Mutations in a minibinder designed against a lipocalin-like protein

The target is a lipocalin-like domain-containing protein from Flavobacteriaceae.

Target sequence: MKNTILLTFIFLLFTSISCEKADGIASELQGNAIIGTWNRIDEIPSGGIREDYRYFDVETLHTFELDGTYTYKVNYYGFKDENLNELMGQSENKGTFEVYNDSVFMRVCENTSWEKGFKPKPETIQLNGEAYGNRFIIKKETLTLYYISYPADAPVQTQMSFKRVE

Starting binder sequence: GKTLDELLAELKEIAIKALKKGKRLTKEEKKRIRELAKEILEKAEDPDEKVPLITGMIRGYNLDPTDRKEIMEEAKR

This is the structural model for those sequences.
Amino acid sequence: MKNTILLTFIFLLFTSISCEKADGIASELQGNAIIGTWNRIDEIPSGGIREDYRYFDVETLHTFELDGTYTYKVNYYGFKDENLNELMGQSENKGTFEVYNDSVFMRVCENTSWEKGFKPKPETIQLNGEAYGNRFIIKKETLTLYYISYPADAPVQTQMSFKRVE
Amino acid sequence: GKTLDELLAELKEIAIKALKKGKRLTKEEKKRIRELAKEILEKAEDPDEKVPLITGMIRGYNLDPTDRKEIMEEAKR
């Protein structure tokens, strides 16, 4: 009986970080400032070859819901001209998240994507991604996520800031 | 040589692999991504159509998993 109780406890711990939602998550997240949708738009140059750079937008959204659902969406647009701002493609990750202290931990459970110039019909792929986390700070309407990037194969601490949409 | 569609498919496969493994892209994978981007732009009749596509794949899928893993290990200590 003692081994059965221990095995049951270990099993419950593994399911707490799965792609399944727990009924009690909403009460633990009530009033947490990270709940909502956060947006960032990056204006990307054409690679820096010309003095009059052509630019396109990449929009990134993070959504954290009371039921423990997490969504990460990237929209990318064609080059800006006087009359062009066409949505060219989208990648959407859906999964689950948890908050612990000043860190948010996420797991991607599915990806839906389409690309006008490649695969224009949305395709959904089920994933069993490993959990990952970001340290974060929220000040008023700004969410800042911290991570390390490797732009020249050396670690550089990096941050990205997002504005609350809802 | 690979076709433009085959190059784009390989690029997307690398991006999806990064989502699944939760580990930092290897130096070889990063090198392959750069080679793919160069070949795609060389084969494209209209690079203006492909630069945002390549950028969207790299940025939308290419979050460095090492940063997340290291943060998670520190948070659990």

All structures and outcomes here are computed predictions, and none has been tested experimentally.

The first candidate changes the binder's proline 52 to valine and methionine 57 to asparagine, both in helix 3. The proline rests on target Phe56 and Phe79, and the methionine on target Glu115 and Phe118. Predicted affinity falls sharply. Valine trades Phe79 for target Met88, while asparagine hydrogen-bonds to Glu115 but leaves Phe118. Lost packing on the two rings may be the cost.

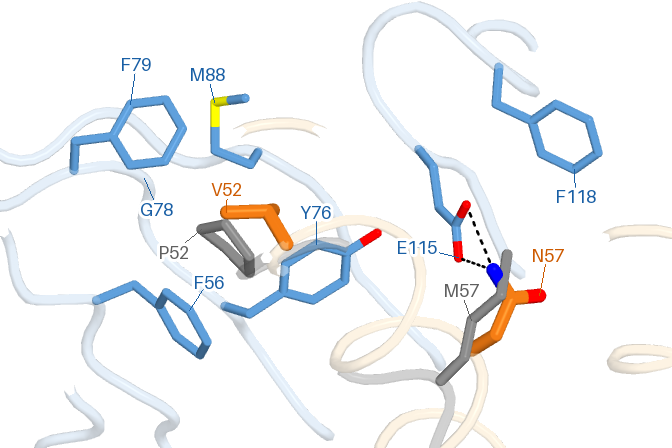
Proline 52 to valine and methionine 57 to asparagine near target Phe56, Phe79, Met88, Glu115 and Phe118, with old side chains gray, new ones orange and target residues blue. Each close-up shows one of several predicted models, with close polar atoms joined by dashes; some don't hold up in repeat predictions, and the text doesn't count them.

The next candidate changes glycine 56 to phenylalanine in helix 3 and threonine 66 to asparagine in helix 4. The glycine only grazes target Tyr76, and the threonine has no lasting contact. Predicted binding is stronger, and this becomes the parent sequence. The ring lies against target Val74, Tyr76, Gly89, Gln90, Ser91 and Glu115, apparently filling vacant space over the strands. Asparagine hydrogen-bonds to target Ser149 and Thr158, so either mutation could contribute.

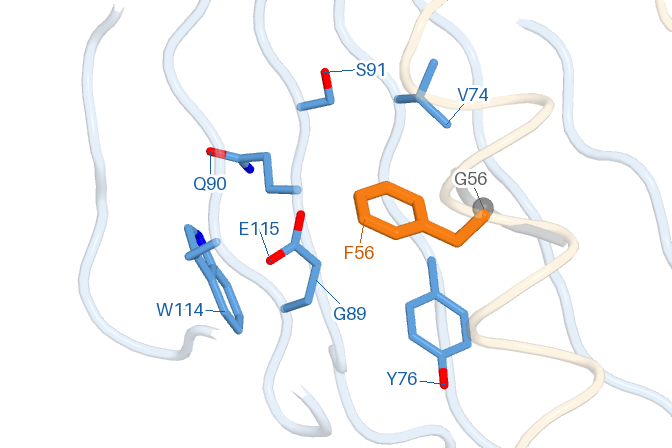
Glycine 56 to phenylalanine among target Val74, Tyr76, Gly89, Gln90, Ser91 and Glu115.

Tyrosine 61 to proline is paired with glutamate 73 to valine. The tyrosine, late in helix 3, touches target Asn111 and hydrogen-bonds to target Ser113 and Glu115; the glutamate makes no regular contact. Predicted affinity is essentially unchanged, and the parent sequence is kept. Proline settles against target Tyr72 and Tyr132, perhaps offsetting the lost bonds, while valine stays off the interface.

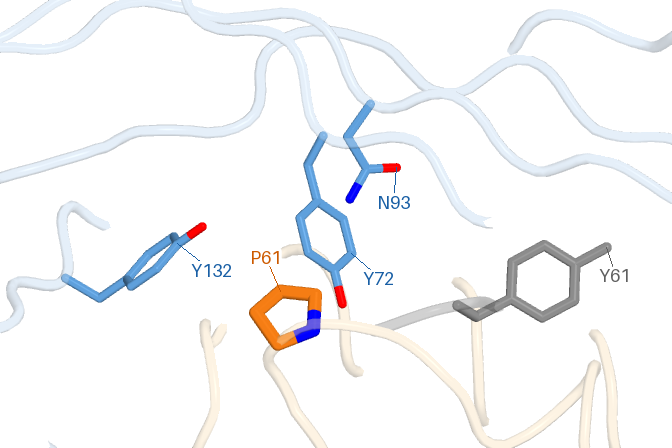
Tyrosine 61 to proline near target Tyr72 and Tyr132, with the old binder superimposed on the new pose.

Another candidate takes glutamate 49 to tryptophan and threonine 55 to valine, both in helix 3. The glutamate forms a salt bridge with target Arg54, and the threonine touches target Phe56. It is expected to be a much weaker binder. Tryptophan meets target Met88 and valine meets target Glu115, probably a poor exchange for the charge pair and aromatic contact.

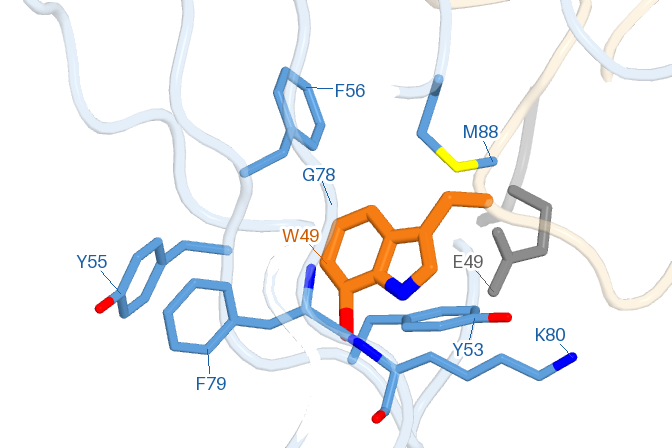
Glutamate 49 to tryptophan near target Phe56, Phe79 and Met88, with the old binder superimposed on the new pose.

Glutamate 49 to leucine comes with asparagine 66 to histidine, replacing the partner of target Arg54 and that of target Ser149 and Thr158. The predicted effect is negative. Leucine reaches target Phe79, and histidine lies against Ser149 and Thr158 without hydrogen bonds. Lost polar interactions may be responsible, although binder Asp48 takes over the bridge to Arg54.

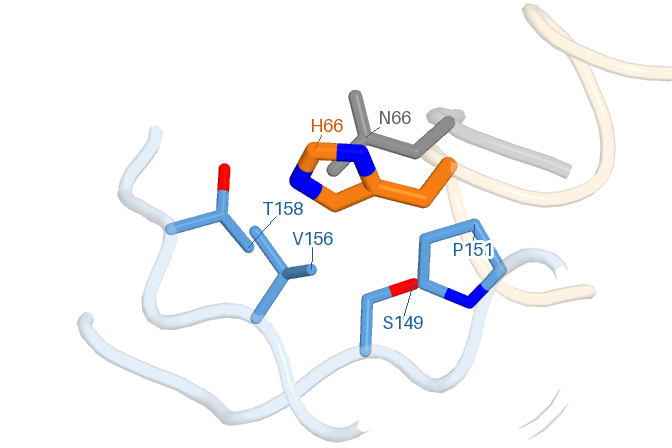
Asparagine 66 to histidine beside target Ser149, Pro151 and Thr158.

In helix 1, a candidate changes lysine 20 to serine and lysine 21 to tyrosine. Lys20 leans on target Leu127 and shares a backbone hydrogen bond with target Glu130, which Lys21 just brushes. Predicted binding is weaker. The binder adopts a different pose, with serine on target Tyr132 and tyrosine among target His62, Tyr147, Met160 and Phe162, so a local cause is hard to assign.

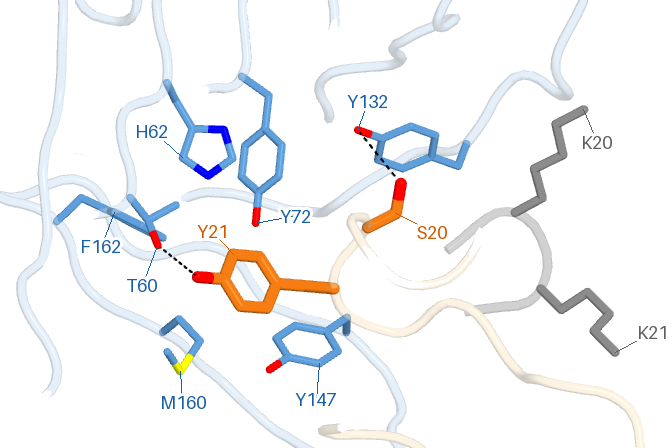
Lysine 20 to serine and lysine 21 to tyrosine near target His62, Tyr132, Tyr147, Met160 and Phe162, with the old binder superimposed on the new pose.

Next come leucine 53 to phenylalanine and asparagine 62 to lysine. The leucine contacts target Glu115 and Gly117, and the asparagine, in the loop after helix 3, contacts target Tyr72. The pair is predicted to weaken binding. Phenylalanine touches Glu115 and target Phe118, while lysine keeps Tyr72 and hydrogen-bonds to target Tyr132. Binder Met57 and Lys23 lose their contacts with Phe118 and Tyr132, respectively, suggesting that the larger side chains displace their neighbors.

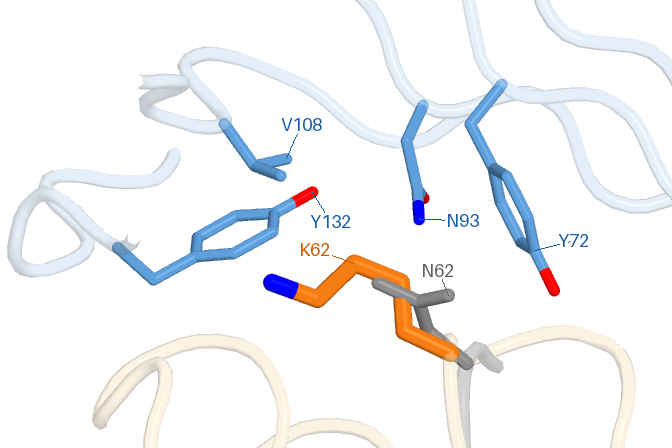
Asparagine 62 to lysine near target Tyr72 and Tyr132.

Arginine 59 to aspartate is combined with glycine 60 to alanine in helix 3. The arginine pairs with target Asp42 and contacts target Val58 and Thr60, but sits near the like charge of target Arg40. The glycine backbone hydrogen-bonds to target Ser91. Predicted affinity holds about level, and the parent sequence stays. Aspartate makes only glancing contacts, and alanine touches target Val74. Relief of repulsion and new packing elsewhere may balance the losses.

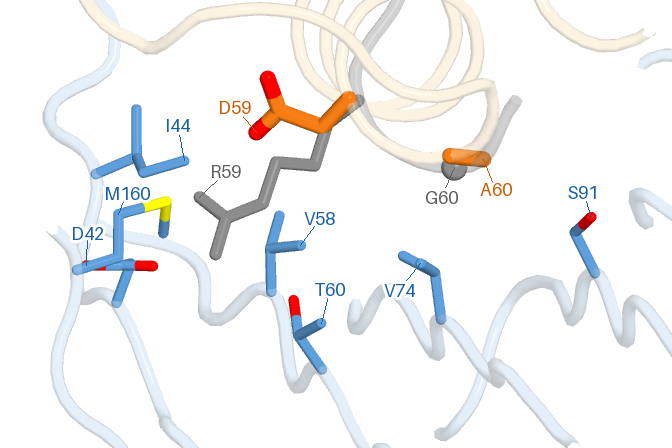
Arginine 59 to aspartate and glycine 60 to alanine near target Asp42, Val58, Val74 and Ser91.

A further candidate changes phenylalanine 56 to glutamate and aspartate 67 to isoleucine. The ring covers the target patch around Tyr76 and Glu115, while the aspartate skims target Tyr150 and Pro151. Predicted binding is far weaker, and no reliable pose emerges. Replacing the ring with a negative charge beside Glu115 is a plausible cause.

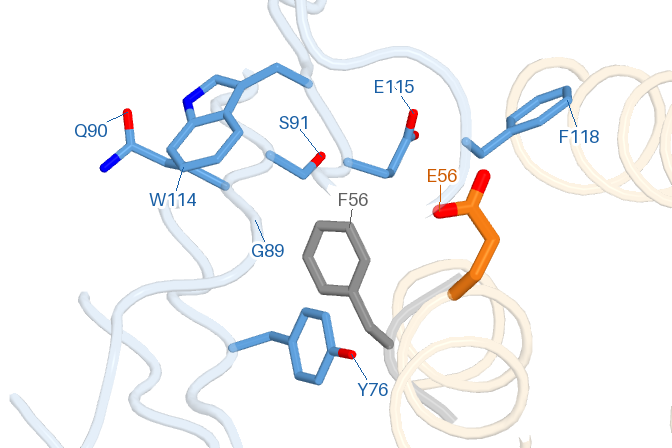
Phenylalanine 56 to glutamate near target Tyr76, Ser91 and Glu115, with the variant superimposed on the earlier design's pose.

Proline 52 to alanine is tried with leucine 53 to lysine. The proline sits on target Phe56, Tyr76 and Phe79, and the leucine on target Glu115 and Gly117. Predicted affinity rises greatly, making this the new parent sequence. Lysine forms a salt bridge with Glu115 and hydrogen-bonds to the backbone of target Lys116, while binder Lys12 switches from Glu115 to target Glu123. Alanine keeps Phe56 and Tyr76, so Phe79 contact appears dispensable. Charge matching probably helps, and alanine suits a helix better than proline or valine, but the contributions cannot be separated.

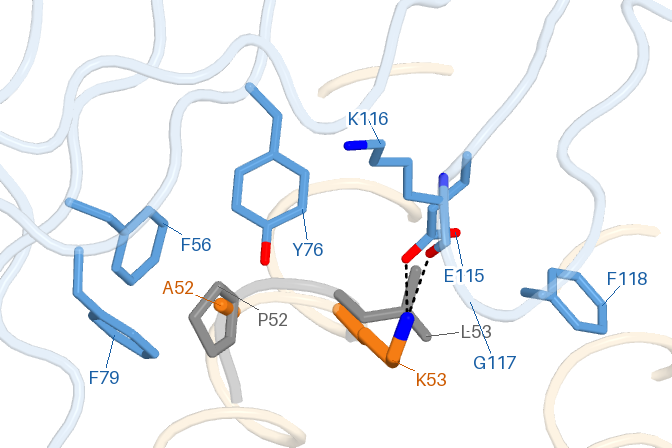
Proline 52 to alanine and leucine 53 to lysine near target Phe56, Tyr76, Glu115 and Lys116.

The following candidate changes lysine 50 to glutamine and glycine 60 to alanine. The lysine has no persistent partner, and the glycine bonds to target Ser91. The predicted effect is strongly negative. Glutamine finds no partner either, and alanine trades the bond for contact with target Val74. The methyl group may fit poorly in this parent sequence, although it was tolerated earlier alongside binder Asp59.

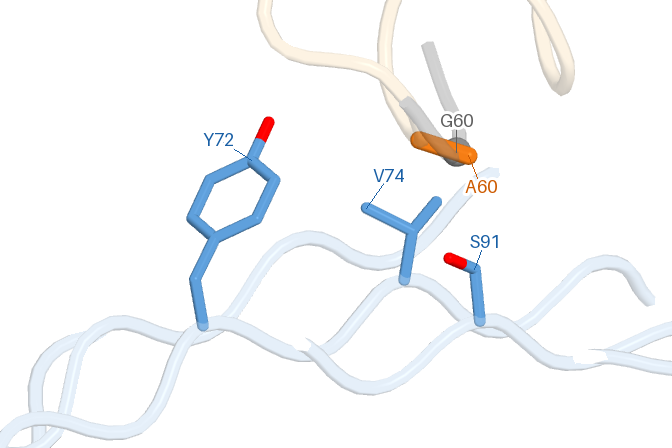
Glycine 60 to alanine near target Tyr72, Val74 and Ser91.

Arginine 59 to leucine accompanies proline 65 to serine. The arginine bridges to target Asp42 and touches target Ile44 and Val58; the proline, early in helix 4, nestles against target Tyr147, Thr158 and Met160. Predicted affinity drops steeply. Leucine contacts Val58 and target Val74, and serine makes only a hydrogen bond to Tyr147. Since aspartate was tolerated at 59, the lost proline packing may matter as well as the salt bridge.

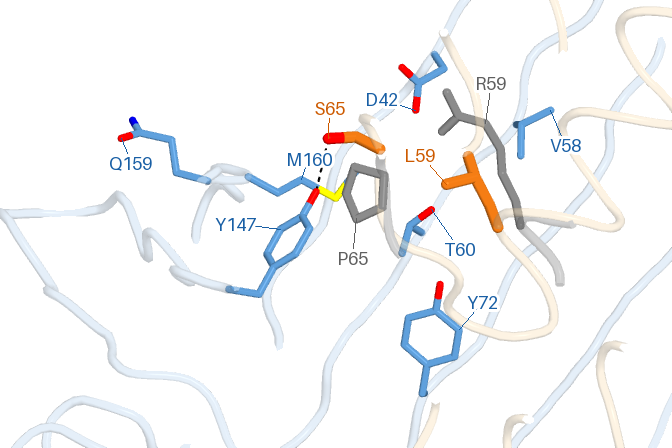
Arginine 59 to leucine and proline 65 to serine near target Asp42, Val58, Tyr147 and Met160.

Glycine 60 to alanine is then joined by arginine 68 to tryptophan in helix 4. The glycine bonds to target Ser91, and the arginine lightly touches target Tyr72 and Met160. This candidate is expected to be a weaker binder. Tryptophan reaches target Ile44, but alanine loses the Ser91 bond and gains no firm packing, which may explain part of the decline.

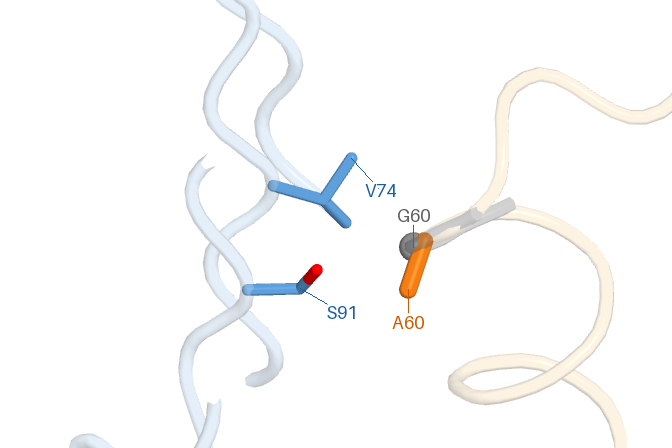
Glycine 60 to alanine beside target Val74 and Ser91.

Another pairing is arginine 59 to isoleucine with glycine 60 to alanine, at the residues that engage target Asp42 and Ser91. It is predicted to weaken binding substantially. Both new side chains touch target Val74, and the binder also loses contacts with target Ser46 and Arg54. Because the aspartate and alanine pair was neutral in the earlier parent sequence, the broken polar contacts are probably not the whole explanation.

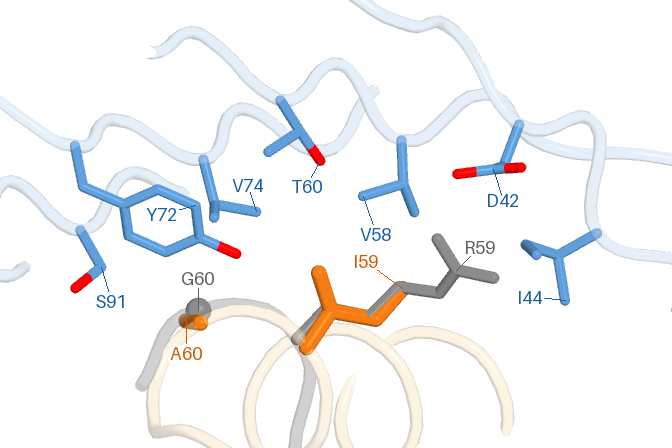
Arginine 59 to isoleucine and glycine 60 to alanine near target Asp42, Val58, Val74 and Ser91.

Aspartate 48 to leucine is tested with asparagine 62 to methionine. The aspartate, early in helix 3, touches target Ser46 and Arg54 and hydrogen-bonds to the backbone of target Gly47; the asparagine rests on target Tyr72. Predicted binding is much weaker. The pose shifts, leaving leucine on target Pro45 and Ser46 and methionine without a stable contact. Short polar residues may suit these sites better.

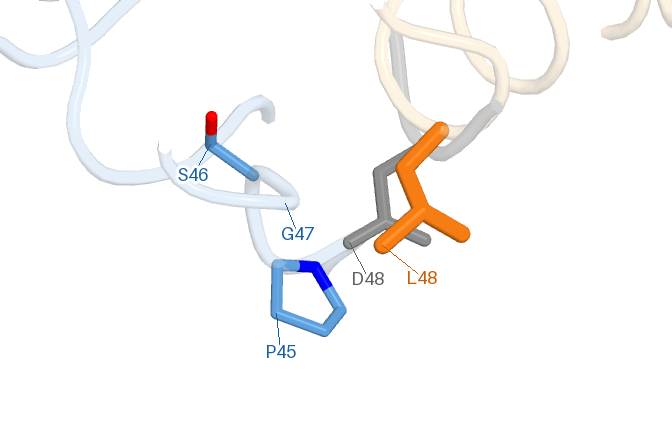
Aspartate 48 to leucine near target Pro45, Ser46 and Gly47, with the old binder superimposed on the new pose.

A candidate next combines arginine 68 to tryptophan with arginine 77 to lysine. Arg68 grazes target Tyr72 and Met160, and the terminal Arg77 has no regular partner. Predicted affinity falls markedly. Tryptophan again touches target Ile44 and lysine remains free, while binder Arg59 loses target Val58 and binder Pro65 loses target Thr158. The bulky ring may disturb its neighbors, though these small changes hardly explain so large an effect.

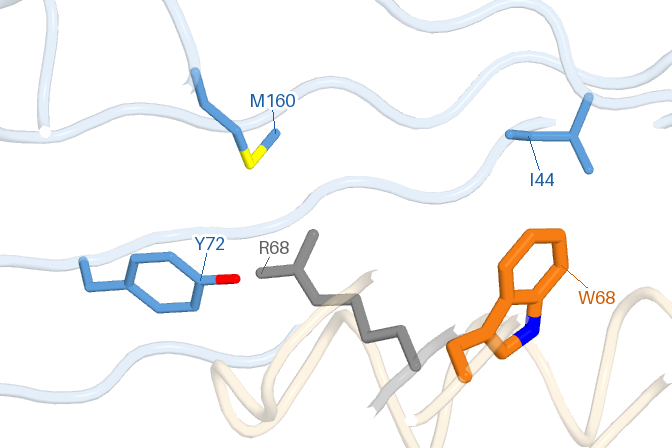
Arginine 68 to tryptophan near target Ile44, Tyr72 and Met160.

Arginine 24 to lysine is made together with tyrosine 61 to asparagine. The arginine, in the loop after helix 1, pairs with target Glu130, and the tyrosine contacts target Asn111 and Ser113. The result is expected to be a far weaker binder. Neither replacement holds on to the target, and the pose shifts. Unlike proline at 61, asparagine finds no alternative packing, which may compound the lost salt bridge.

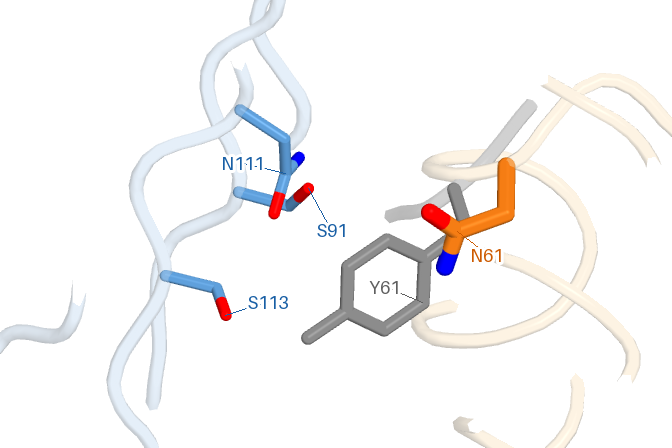
Tyrosine 61 to asparagine near target Ser91, Asn111 and Ser113.

Phenylalanine 56 to tyrosine is coupled with asparagine 62 to leucine. The ring occupies the target patch that includes Val74 and Tyr76, and the asparagine touches target Tyr72. The predicted effect is large and negative. Tyrosine hydrogen-bonds to the backbone of target Gln90 and Trp114 but leaves Val74, and leucine scarcely reaches Tyr72. Salt bridges to target Arg54 and Glu130 also disappear, so either mutation may unsettle the wider fit.

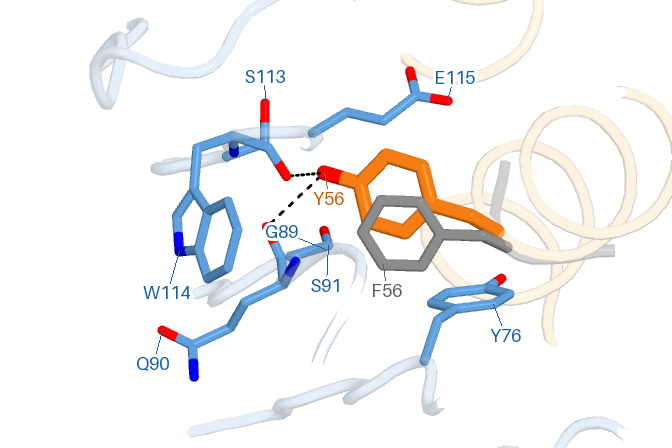
Phenylalanine 56 to tyrosine near target Tyr76, Gln90, Ser91, Trp114 and Glu115.

The best design carries glycine 56 to phenylalanine, threonine 66 to asparagine, proline 52 to alanine and leucine 53 to lysine. Its interface is modelled with confidence, and its predicted binding is far stronger than that of the starting design.

Final binder sequence: GKTLDELLAELKEIAIKALKKGKRLTKEEKKRIRELAKEILEKAEDPDEKVAKITFMIRGYNLDPNDRKEIMEEAKR

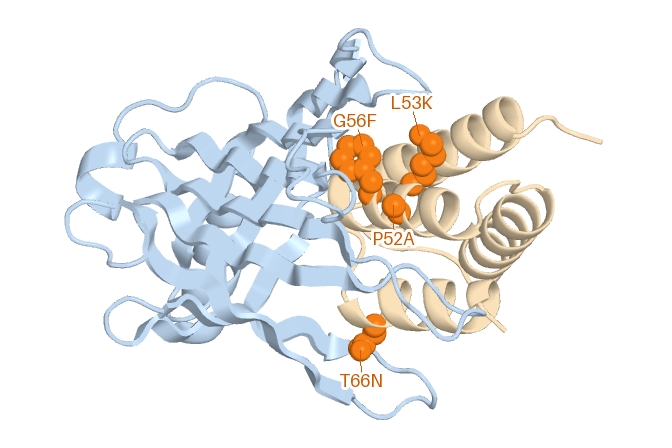
The final complex, with the target pale blue, the binder pale orange and side chains that differ from the start shown as orange spheres.

The predictions favor a binder whose helix 3 carries most of the interface: phenylalanine at 56 over the target strands around Val74, Tyr76 and Ser91, lysine at 53 against target Glu115, and a small alanine at 52 on target Phe56 and Tyr76. Binder Pro65 supplies nonpolar packing on target Tyr147 and Met160, and binder Asn66 a hydrogen bond to target Ser149. The favored design also keeps Gly60, Tyr61 and Asn62, acidic residues near target Arg54, and Lys12, Arg24 and Arg59 opposite target Glu123, Glu130 and Asp42. Because mutations come in pairs, each preference is an inference. The predictions argue against glutamate or tyrosine at 56, larger side chains at 62, tryptophan at 68, usually alanine at 60, and hydrophobic replacements for the charges at 48, 49 and 59.